# Fitting an antibody to a charged helical surface

The site on this target, a glutathione S-transferase N-terminal domain-containing protein, is mostly helical and mixes acidic side chains with a lysine and a few nonpolar groups. Covering charged groups strips away their water, a cost that a binder must repay with contacts of its own.

Target sequence: MGITLYALEGCPYCEKVHDALQEHGVDYETEWTAALHSERNEVKRVSGSRTVPVIVDEERGVTMSESANILDYVEKTLAAES

Starting antibody Fv: VH: QVQLQESGPGLVKPSETLSLTCTVSGFSVSDHNLHWVRQAPGKGLEWLGVILRSGTTTYNTPFTSRLTISVDTSKNQFSLKLSSVTAADTAVYYCARGSHDALAHWGQGTLVTVSS VL: EIVLTQSPDFQSVTPKEKVTITCRASQSVRSYLHWYQQKPDQSPKLLIKHADTLESGIPSRFSGSGSGTDFTLTINSLEAEDAATYYCQQSLDILETFGQGTKLEIK

This is the structural model for those sequences.
Amino acid sequence: MGITLYALEGCPYCEKVHDALQEHGVDYETEWTAALHSERNEVKRVSGSRTVPVIVDEERGVTMSESANILDYVEKTLAAES
Amino acid sequence: QVQLQESGPGLVKPSETLSLTCTVSGFSVSDHNLHWVRQAPGKGLEWLGVILRSGTTTYNTPFTSRLTISVDTSKNQFSLKLSSVTAADTAVYYCARGSHDALAHWGQGTLVTVSS
Amino acid sequence: EIVLTQSPDFQSVTPKEKVTITCRASQSVRSYLHWYQQKPDQSPKLLIKHADTLESGIPSRFSGSGSGTDFTLTINSLEAEDAATYYCQQSLDILETFGQGTKLEIK
Repeated sequence: MGITLYALEGCPYCEKVHDALQEHGVDYETEWTAALHSERNEVKRVSGSRTVPVIVDEERGVTMSESANILDYVEKTLAAES
Repeated sequence: QVQLQESGPGLVKPSETLSLTCTVSGFSVSDHNLHWVRQAPGKGLEWLGVILRSGTTTYNTPFTSRLTISVDTSKNQFSLKLSSVTAADTAVYYCARGSHDALAHWGQGTLVTVSS
Repeated sequence: EIVLTQSPDFQSVTPKEKVTITCRASQSVRSYLHWYQQKPDQSPKLLIKHADTLESGIPSRFSGSGSGTDFTLTINSLEAEDAATYYCQQSLDILETFGQGTKLEIK
């Protein structure tokens, strides 16, 4: 049920993930992160690094970073169930 | 029916701004990622840039200082402006709509010649 | 920038033969590689999306394969109307790119 995307507004790689999620009709929430890298404490807590994008899928127990990995996850796993 | 149609002047003088409009039907410009692609005579396809449904633009590296892509939601159009043109900008210009990252819908293309 | 290099640049082919065109990416594009056909004075036409998925309305003699950096477009029994220029395109990167094109002509 709970899918969260950690993202920075204006980040081109984050925008590609938003587009993929929206195009497939996946329900998700966005957690907007700080522009300053050192202030991204919540994304550090959930993923182990301060980089974005990061997706958290609570039902499947998945936490995933790197836009290419997330795009594959959206296309191959989430699109089939949304 | 998804349709895209380019329009604008076929002749532009060097140093001036090339301006094209893509008029679409069958969908809203605000709901899709919208691309411009060009093709110089006898050459291959060159991706120019995209405007995402969020309004964010990304331009191919050689064009970042000269290219603007924008939308007009009230007219259901999106546009291209390319400043400071030279003969190297002579090409057929295509607008296209992305679907799952592939470009499934294209306009018919419009030739723009840059000449004195 | 991800460079896509197609092979061959040009091929003269006989009807009913199998034709293979390759596209090599300078770095992995995963499965985000698409194929287009362009006939003279026409707009490009999407053939294959995401490496191997045939677009609706495209004849089944066209197929695509590959992942990562090496991709192939195959025409299993060439027909005269398949004479065209073929392009690959990647959409993984925010800066999308096309291959340089492969022109097929009928012998």

Every structure and every effect on binding here comes from computation, not experiment. Numbering is sequential along each chain.

## The third loops

Q: How does changing light-chain aspartate 93 to serine affect binding?

A: The candidate is predicted to bind far more weakly than the start. Asp93 hydrogen-bonds to target Tyr13, which serine may be too short to reach, but the new complex cannot be modelled reliably.

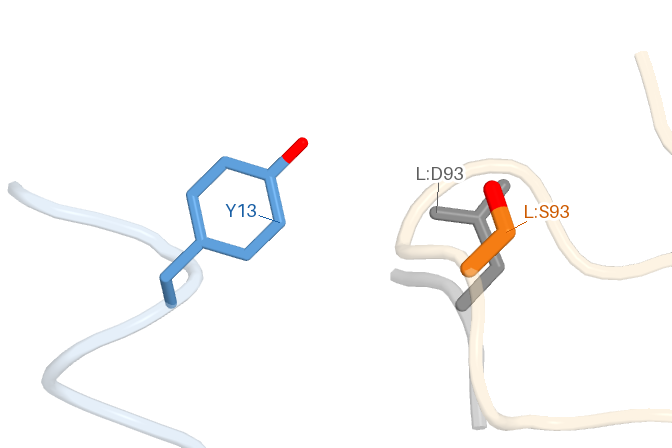
Light-chain aspartate 93 (old side chain, gray) to serine (new, orange), with target Tyr13 (blue). In every panel, a dashed line is a polar contact in that particular model; the text goes by what most predictions agree on, which may be fewer bonds.

Q: How does predicted affinity respond to changing heavy-chain histidine 100 to asparagine?

A: It falls sharply. His100 rests against target Glu23 and His24 and makes a backbone hydrogen bond with Glu23. Losing the ring may cost that packing, though asparagine's placement is uncertain.

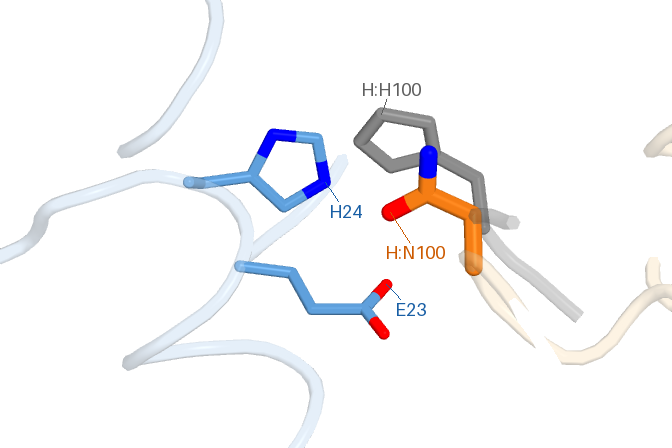
Heavy-chain histidine 100 to asparagine, with target Glu23 and His24.

## The light chain and the target's last helix

Q: Would one anticipate better or poorer binding after changing light-chain tyrosine 32 to phenylalanine and leucine 92 to tyrosine?

A: Far poorer binding is anticipated. Tyr32 lies against target Leu71 and Glu75, hydrogen-bonding to Asp72 and to the backbone of Leu71 and Asp72. Leu92 touches target Ala68. Phenylalanine lacks the bonding hydroxyl, but with two changes and no dependable structure, the cause stays open.

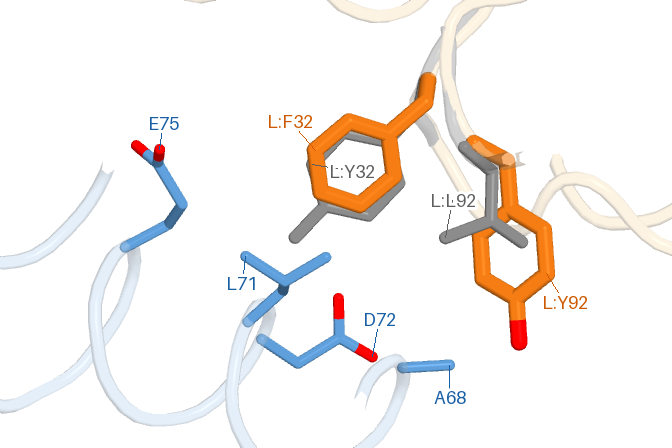
Light-chain tyrosine 32 to phenylalanine and leucine 92 to tyrosine, overlaid on the earlier pose with target Ala68, Leu71, Asp72 and Glu75.

Q: Could changing light-chain tyrosine 32 to asparagine and leucine 92 to isoleucine tighten the hold?

A: No, the predicted hold is looser. Asparagine probably cannot match tyrosine's reach toward target Leu71 and Asp72. No trustworthy contacts explain why this pair loses less than the previous one.

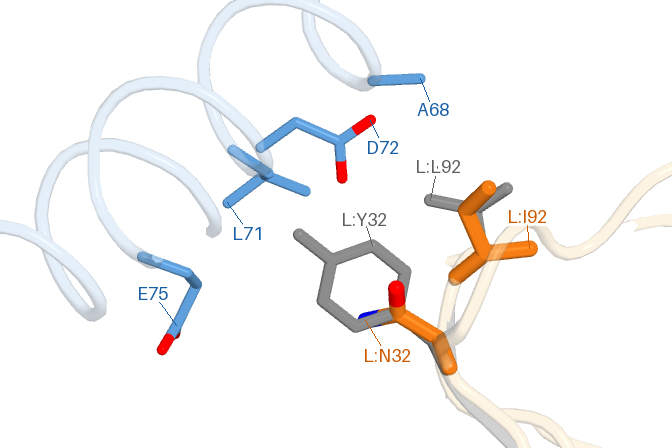
Light-chain tyrosine 32 to asparagine and leucine 92 to isoleucine, overlaid on the earlier pose with target Ala68, Leu71, Asp72 and Glu75.

Q: What happens to affinity on changing only light-chain leucine 92 to phenylalanine?

A: Predicted affinity falls steeply. The ring may fit poorly where leucine meets target Ala68, although its position is unresolved.

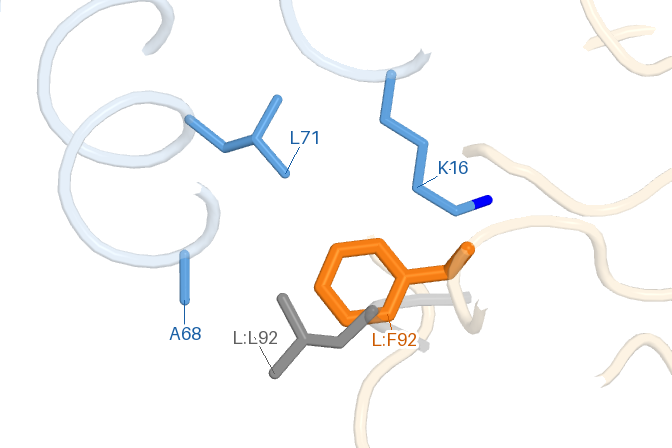
Light-chain leucine 92 to phenylalanine, with target Lys16, Ala68 and Leu71.

## Contacts along both helices

Q: How does the candidate changing heavy-chain serine 54 to aspartate and light-chain arginine 30 to lysine bind?

A: Far more weakly, by prediction, with no clear binding arrangement. Ser54 hydrogen-bonds to target Glu15, which aspartate could repel. Arg30 touches target Ala68, hydrogen-bonds to Asn69 and forms a salt bridge with Asp72, a set lysine may not reproduce. Either change could be responsible.

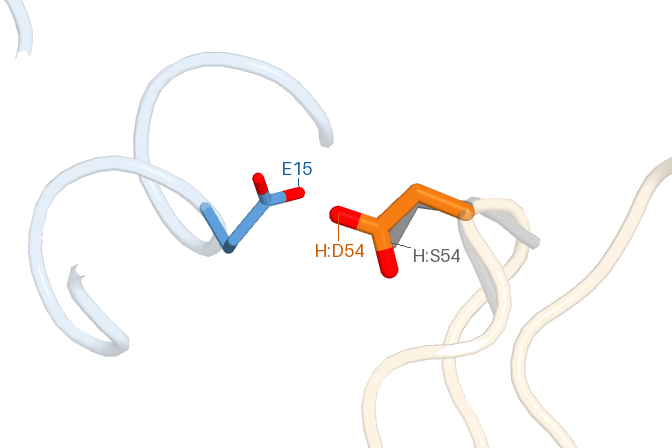
Heavy-chain serine 54 to aspartate, overlaid on the earlier pose with target Glu15.

Q: How does predicted affinity respond to changing heavy-chain asparagine 33 to alanine?

A: It rises, and this candidate replaces the start as the best design so far. Asn33 hydrogen-bonds to target Asp19, whereas alanine only grazes it. In the light chain, Glu96 gains a salt bridge with target Lys16, and Asp93 loses its bond to target Tyr13. A smaller side chain may let the interface settle differently.

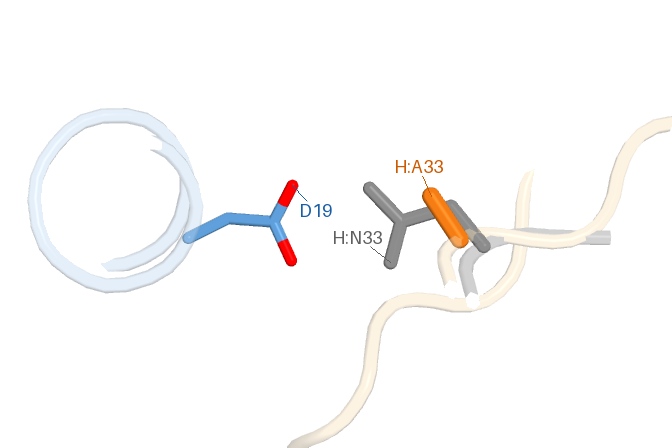
Heavy-chain asparagine 33 to alanine, with target Asp19.

Q: Would one anticipate better or poorer binding after changing light-chain leucine 92 to serine?

A: Much poorer binding is expected. No reliable structure emerges, but small, polar serine presumably cannot replace leucine's nonpolar contact with target Ala68.

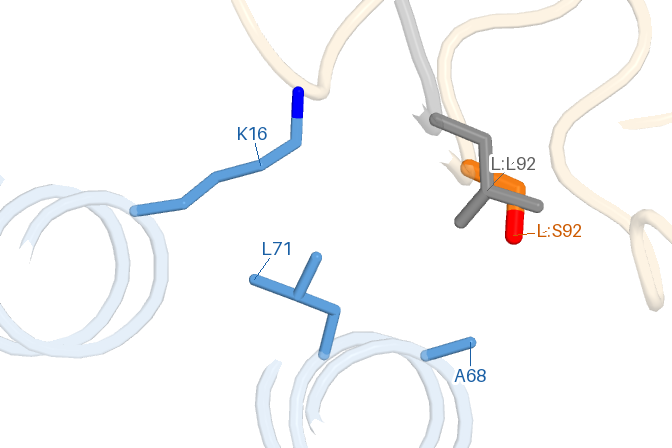
Light-chain leucine 92 to serine, with target Lys16, Ala68 and Leu71.

Q: Could changing light-chain leucine 92 to tryptophan tighten the hold?

A: No, the modelled hold is far looser, and the geometry uncertain. With larger and smaller replacements both losing, the space beside target Ala68 seems to suit leucine's size and shape.

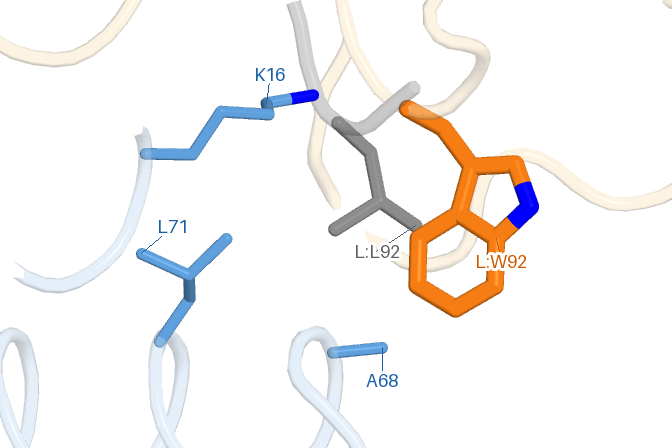
Light-chain leucine 92 to tryptophan, with target Lys16, Ala68 and Leu71.

Q: What happens to affinity on changing heavy-chain leucine 52 to valine and light-chain tyrosine 32 to threonine?

A: Predicted affinity drops greatly. Both side chains shorten, risking leucine's packing against target Glu15 and tyrosine's bonds to target Leu71 and Asp72. The complex is poorly defined, and the effects cannot be separated.

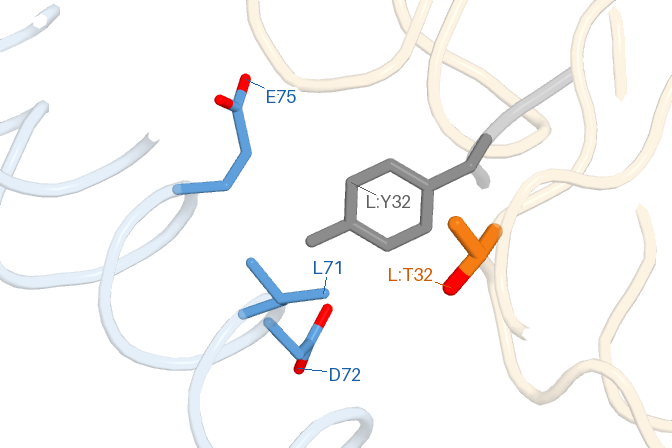
Light-chain tyrosine 32 to threonine, with target Leu71, Asp72 and Glu75.

## Around the target's acidic side chains

Q: How does the candidate changing heavy-chain leucine 52 to arginine bind?

A: It is predicted to bind more tightly and becomes the best design so far. Arginine keeps leucine's contact with target Glu15 and adds packing and a salt bridge with Asp19, plausibly outweighing the like charge of nearby Lys16. That lysine switches partners from light-chain Glu96 to heavy-chain Asp101, which no longer sits close to the negative target Glu75.

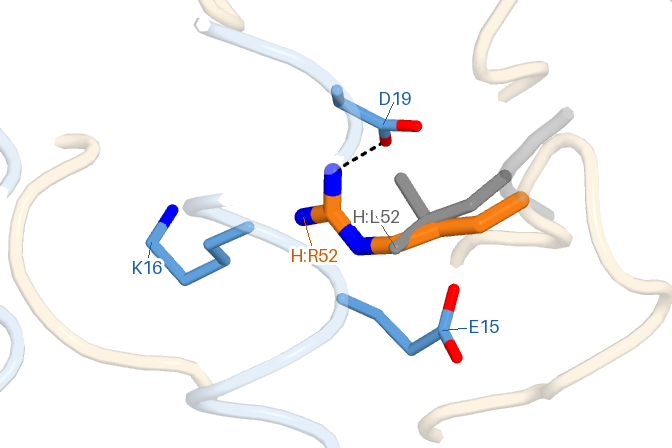
Heavy-chain leucine 52 to arginine, with target Glu15, Lys16 and Asp19.

Q: How does predicted affinity respond to changing heavy-chain arginine 53 to lysine?

A: It falls sharply. Arg53 forms salt bridges with target Asp19 and Glu23, while lysine merely rests on Asp19 and hydrogen-bonds to Gln22. Charge alone seems insufficient: arginine's broad guanidinium group can span both acids.

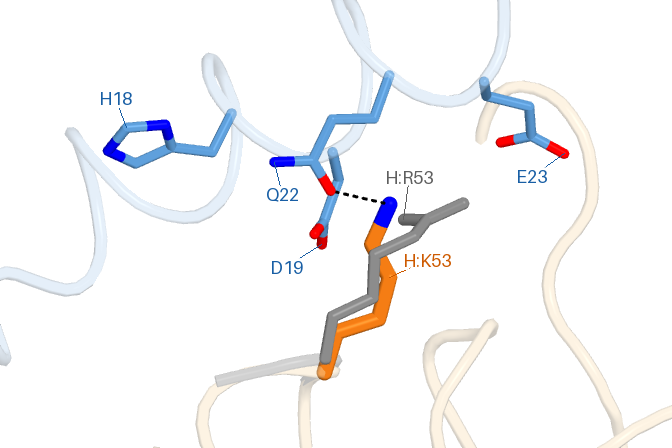
Heavy-chain arginine 53 to lysine, with target Asp19, Gln22 and Glu23.

Q: Would one anticipate better or poorer binding after changing light-chain arginine 30 to serine?

A: Far poorer binding is anticipated. Arginine's contacts with target Ala68 and Asn69 vanish, and its salt bridge with Asp72 dwindles to a faint touch. Heavy-chain Arg52 also lets go of target Asp19. New links from heavy-chain Arg53 to target Gln22 and light-chain Glu96 to target Lys16 apparently cannot compensate.

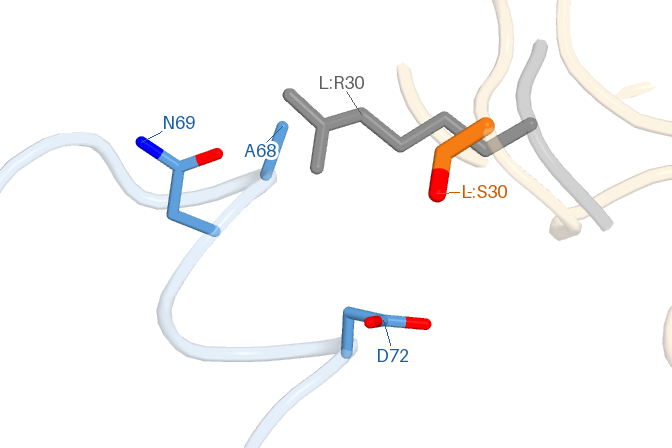
Light-chain arginine 30 to serine, with target Ala68, Asn69 and Asp72.

Q: Could changing heavy-chain alanine 33 to serine and arginine 52 to tyrosine tighten the hold?

A: Yes, the predicted hold is tighter, and both changes carry forward. Serine adds a hydrogen bond to target Asp19. Tyrosine still covers target Glu15, giving up the Asp19 salt bridge but removing the positive charge near Lys16. Heavy-chain Arg53 and Thr56 gain hydrogen bonds to target Gln22 and Glu15, respectively.

There are costs: heavy-chain His100 loses its bond to target Glu23, and heavy-chain Asp101 leaves target Lys16 and again nears Glu75. Neither change can be credited alone.

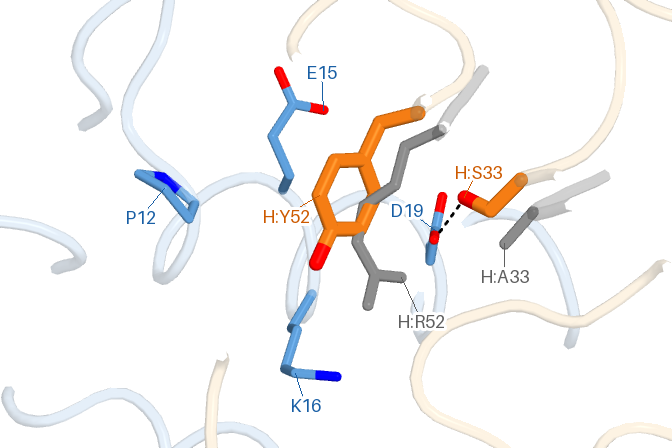
Heavy-chain alanine 33 to serine and arginine 52 to tyrosine, with target Pro12, Glu15, Lys16 and Asp19.

## The light chain's third loop

Q: What happens to affinity on changing light-chain aspartate 93 to glycine?

A: Predicted affinity holds about steady, and aspartate stays. Asp93 now only brushes target Lys16, with which glycine makes a backbone hydrogen bond. The bond to target Tyr13 is already gone, perhaps explaining why glycine is tolerated here while serine is costly in the starting design.

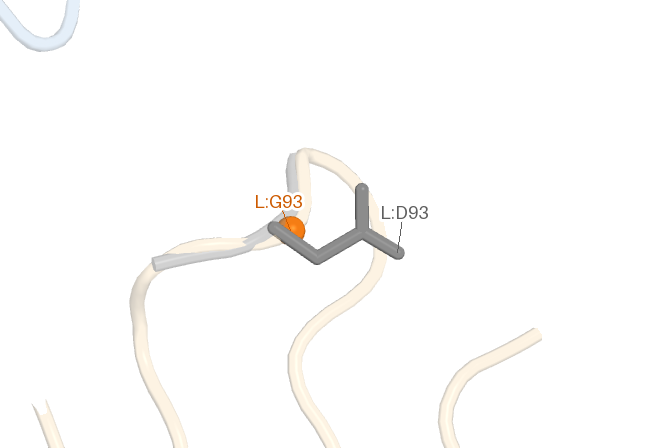
Light-chain aspartate 93 to glycine, with no target residue near enough to draw.

Q: How does the candidate changing light-chain isoleucine 94 to valine bind?

A: It is predicted to bind much like the best design so far, so isoleucine stays. Both side chains lie against target Pro12 and Tyr13, suggesting that either branched, nonpolar shape serves. Valine also touches target Lys16, and heavy-chain His100 regains its bond to target Glu23, without evident benefit.

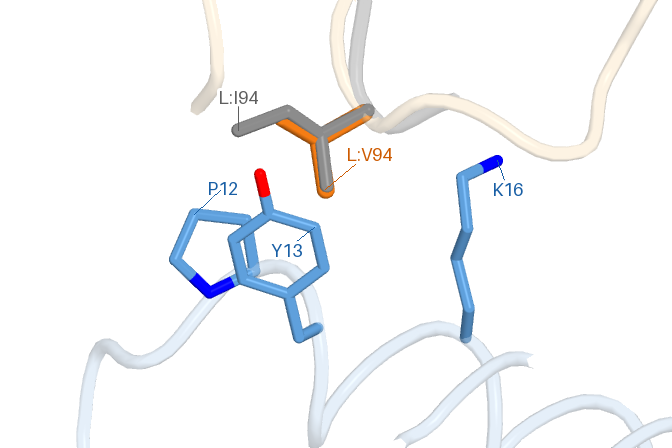
Light-chain isoleucine 94 to valine, with target Pro12, Tyr13 and Lys16.

## The whole interface

The best design overall changes heavy-chain asparagine 33 to serine and leucine 52 to tyrosine. Its interface is confidently modelled, and its predicted binding is far better than the start's.

Final sequence: VH: QVQLQESGPGLVKPSETLSLTCTVSGFSVSDHSLHWVRQAPGKGLEWLGVIYRSGTTTYNTPFTSRLTISVDTSKNQFSLKLSSVTAADTAVYYCARGSHDALAHWGQGTLVTVSS VL: EIVLTQSPDFQSVTPKEKVTITCRASQSVRSYLHWYQQKPDQSPKLLIKHADTLESGIPSRFSGSGSGTDFTLTINSLEAEDAATYYCQQSLDILETFGQGTKLEIK

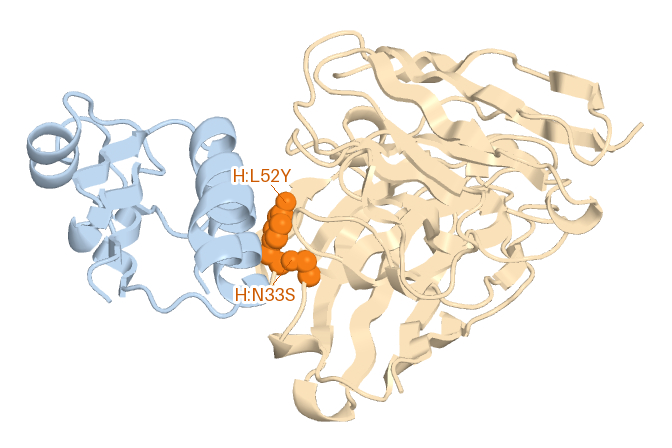
The final complex, with the target pale blue, the binder pale orange and side chains that differ from the start as orange spheres.

The predictions favor arginine at heavy-chain 53, bridging target Asp19 and Glu23, and at light-chain 30, pairing with target Asp72. They favor light-chain Leu92 against target Ala68 and probably light-chain Tyr32 beside target Leu71 and Asp72, though that tyrosine is never changed alone. In the heavy chain, they prefer a small residue at 33 and a large one at 52 covering target Glu15, with serine and tyrosine the best pair tried.

Light-chain 94 accepts isoleucine or valine, while tolerance at light-chain 93 appears to depend on its surroundings. The predictions argue against lysine at heavy-chain 53, asparagine at heavy-chain 100, serine at light-chain 30, and serine or aromatic rings at light-chain 92.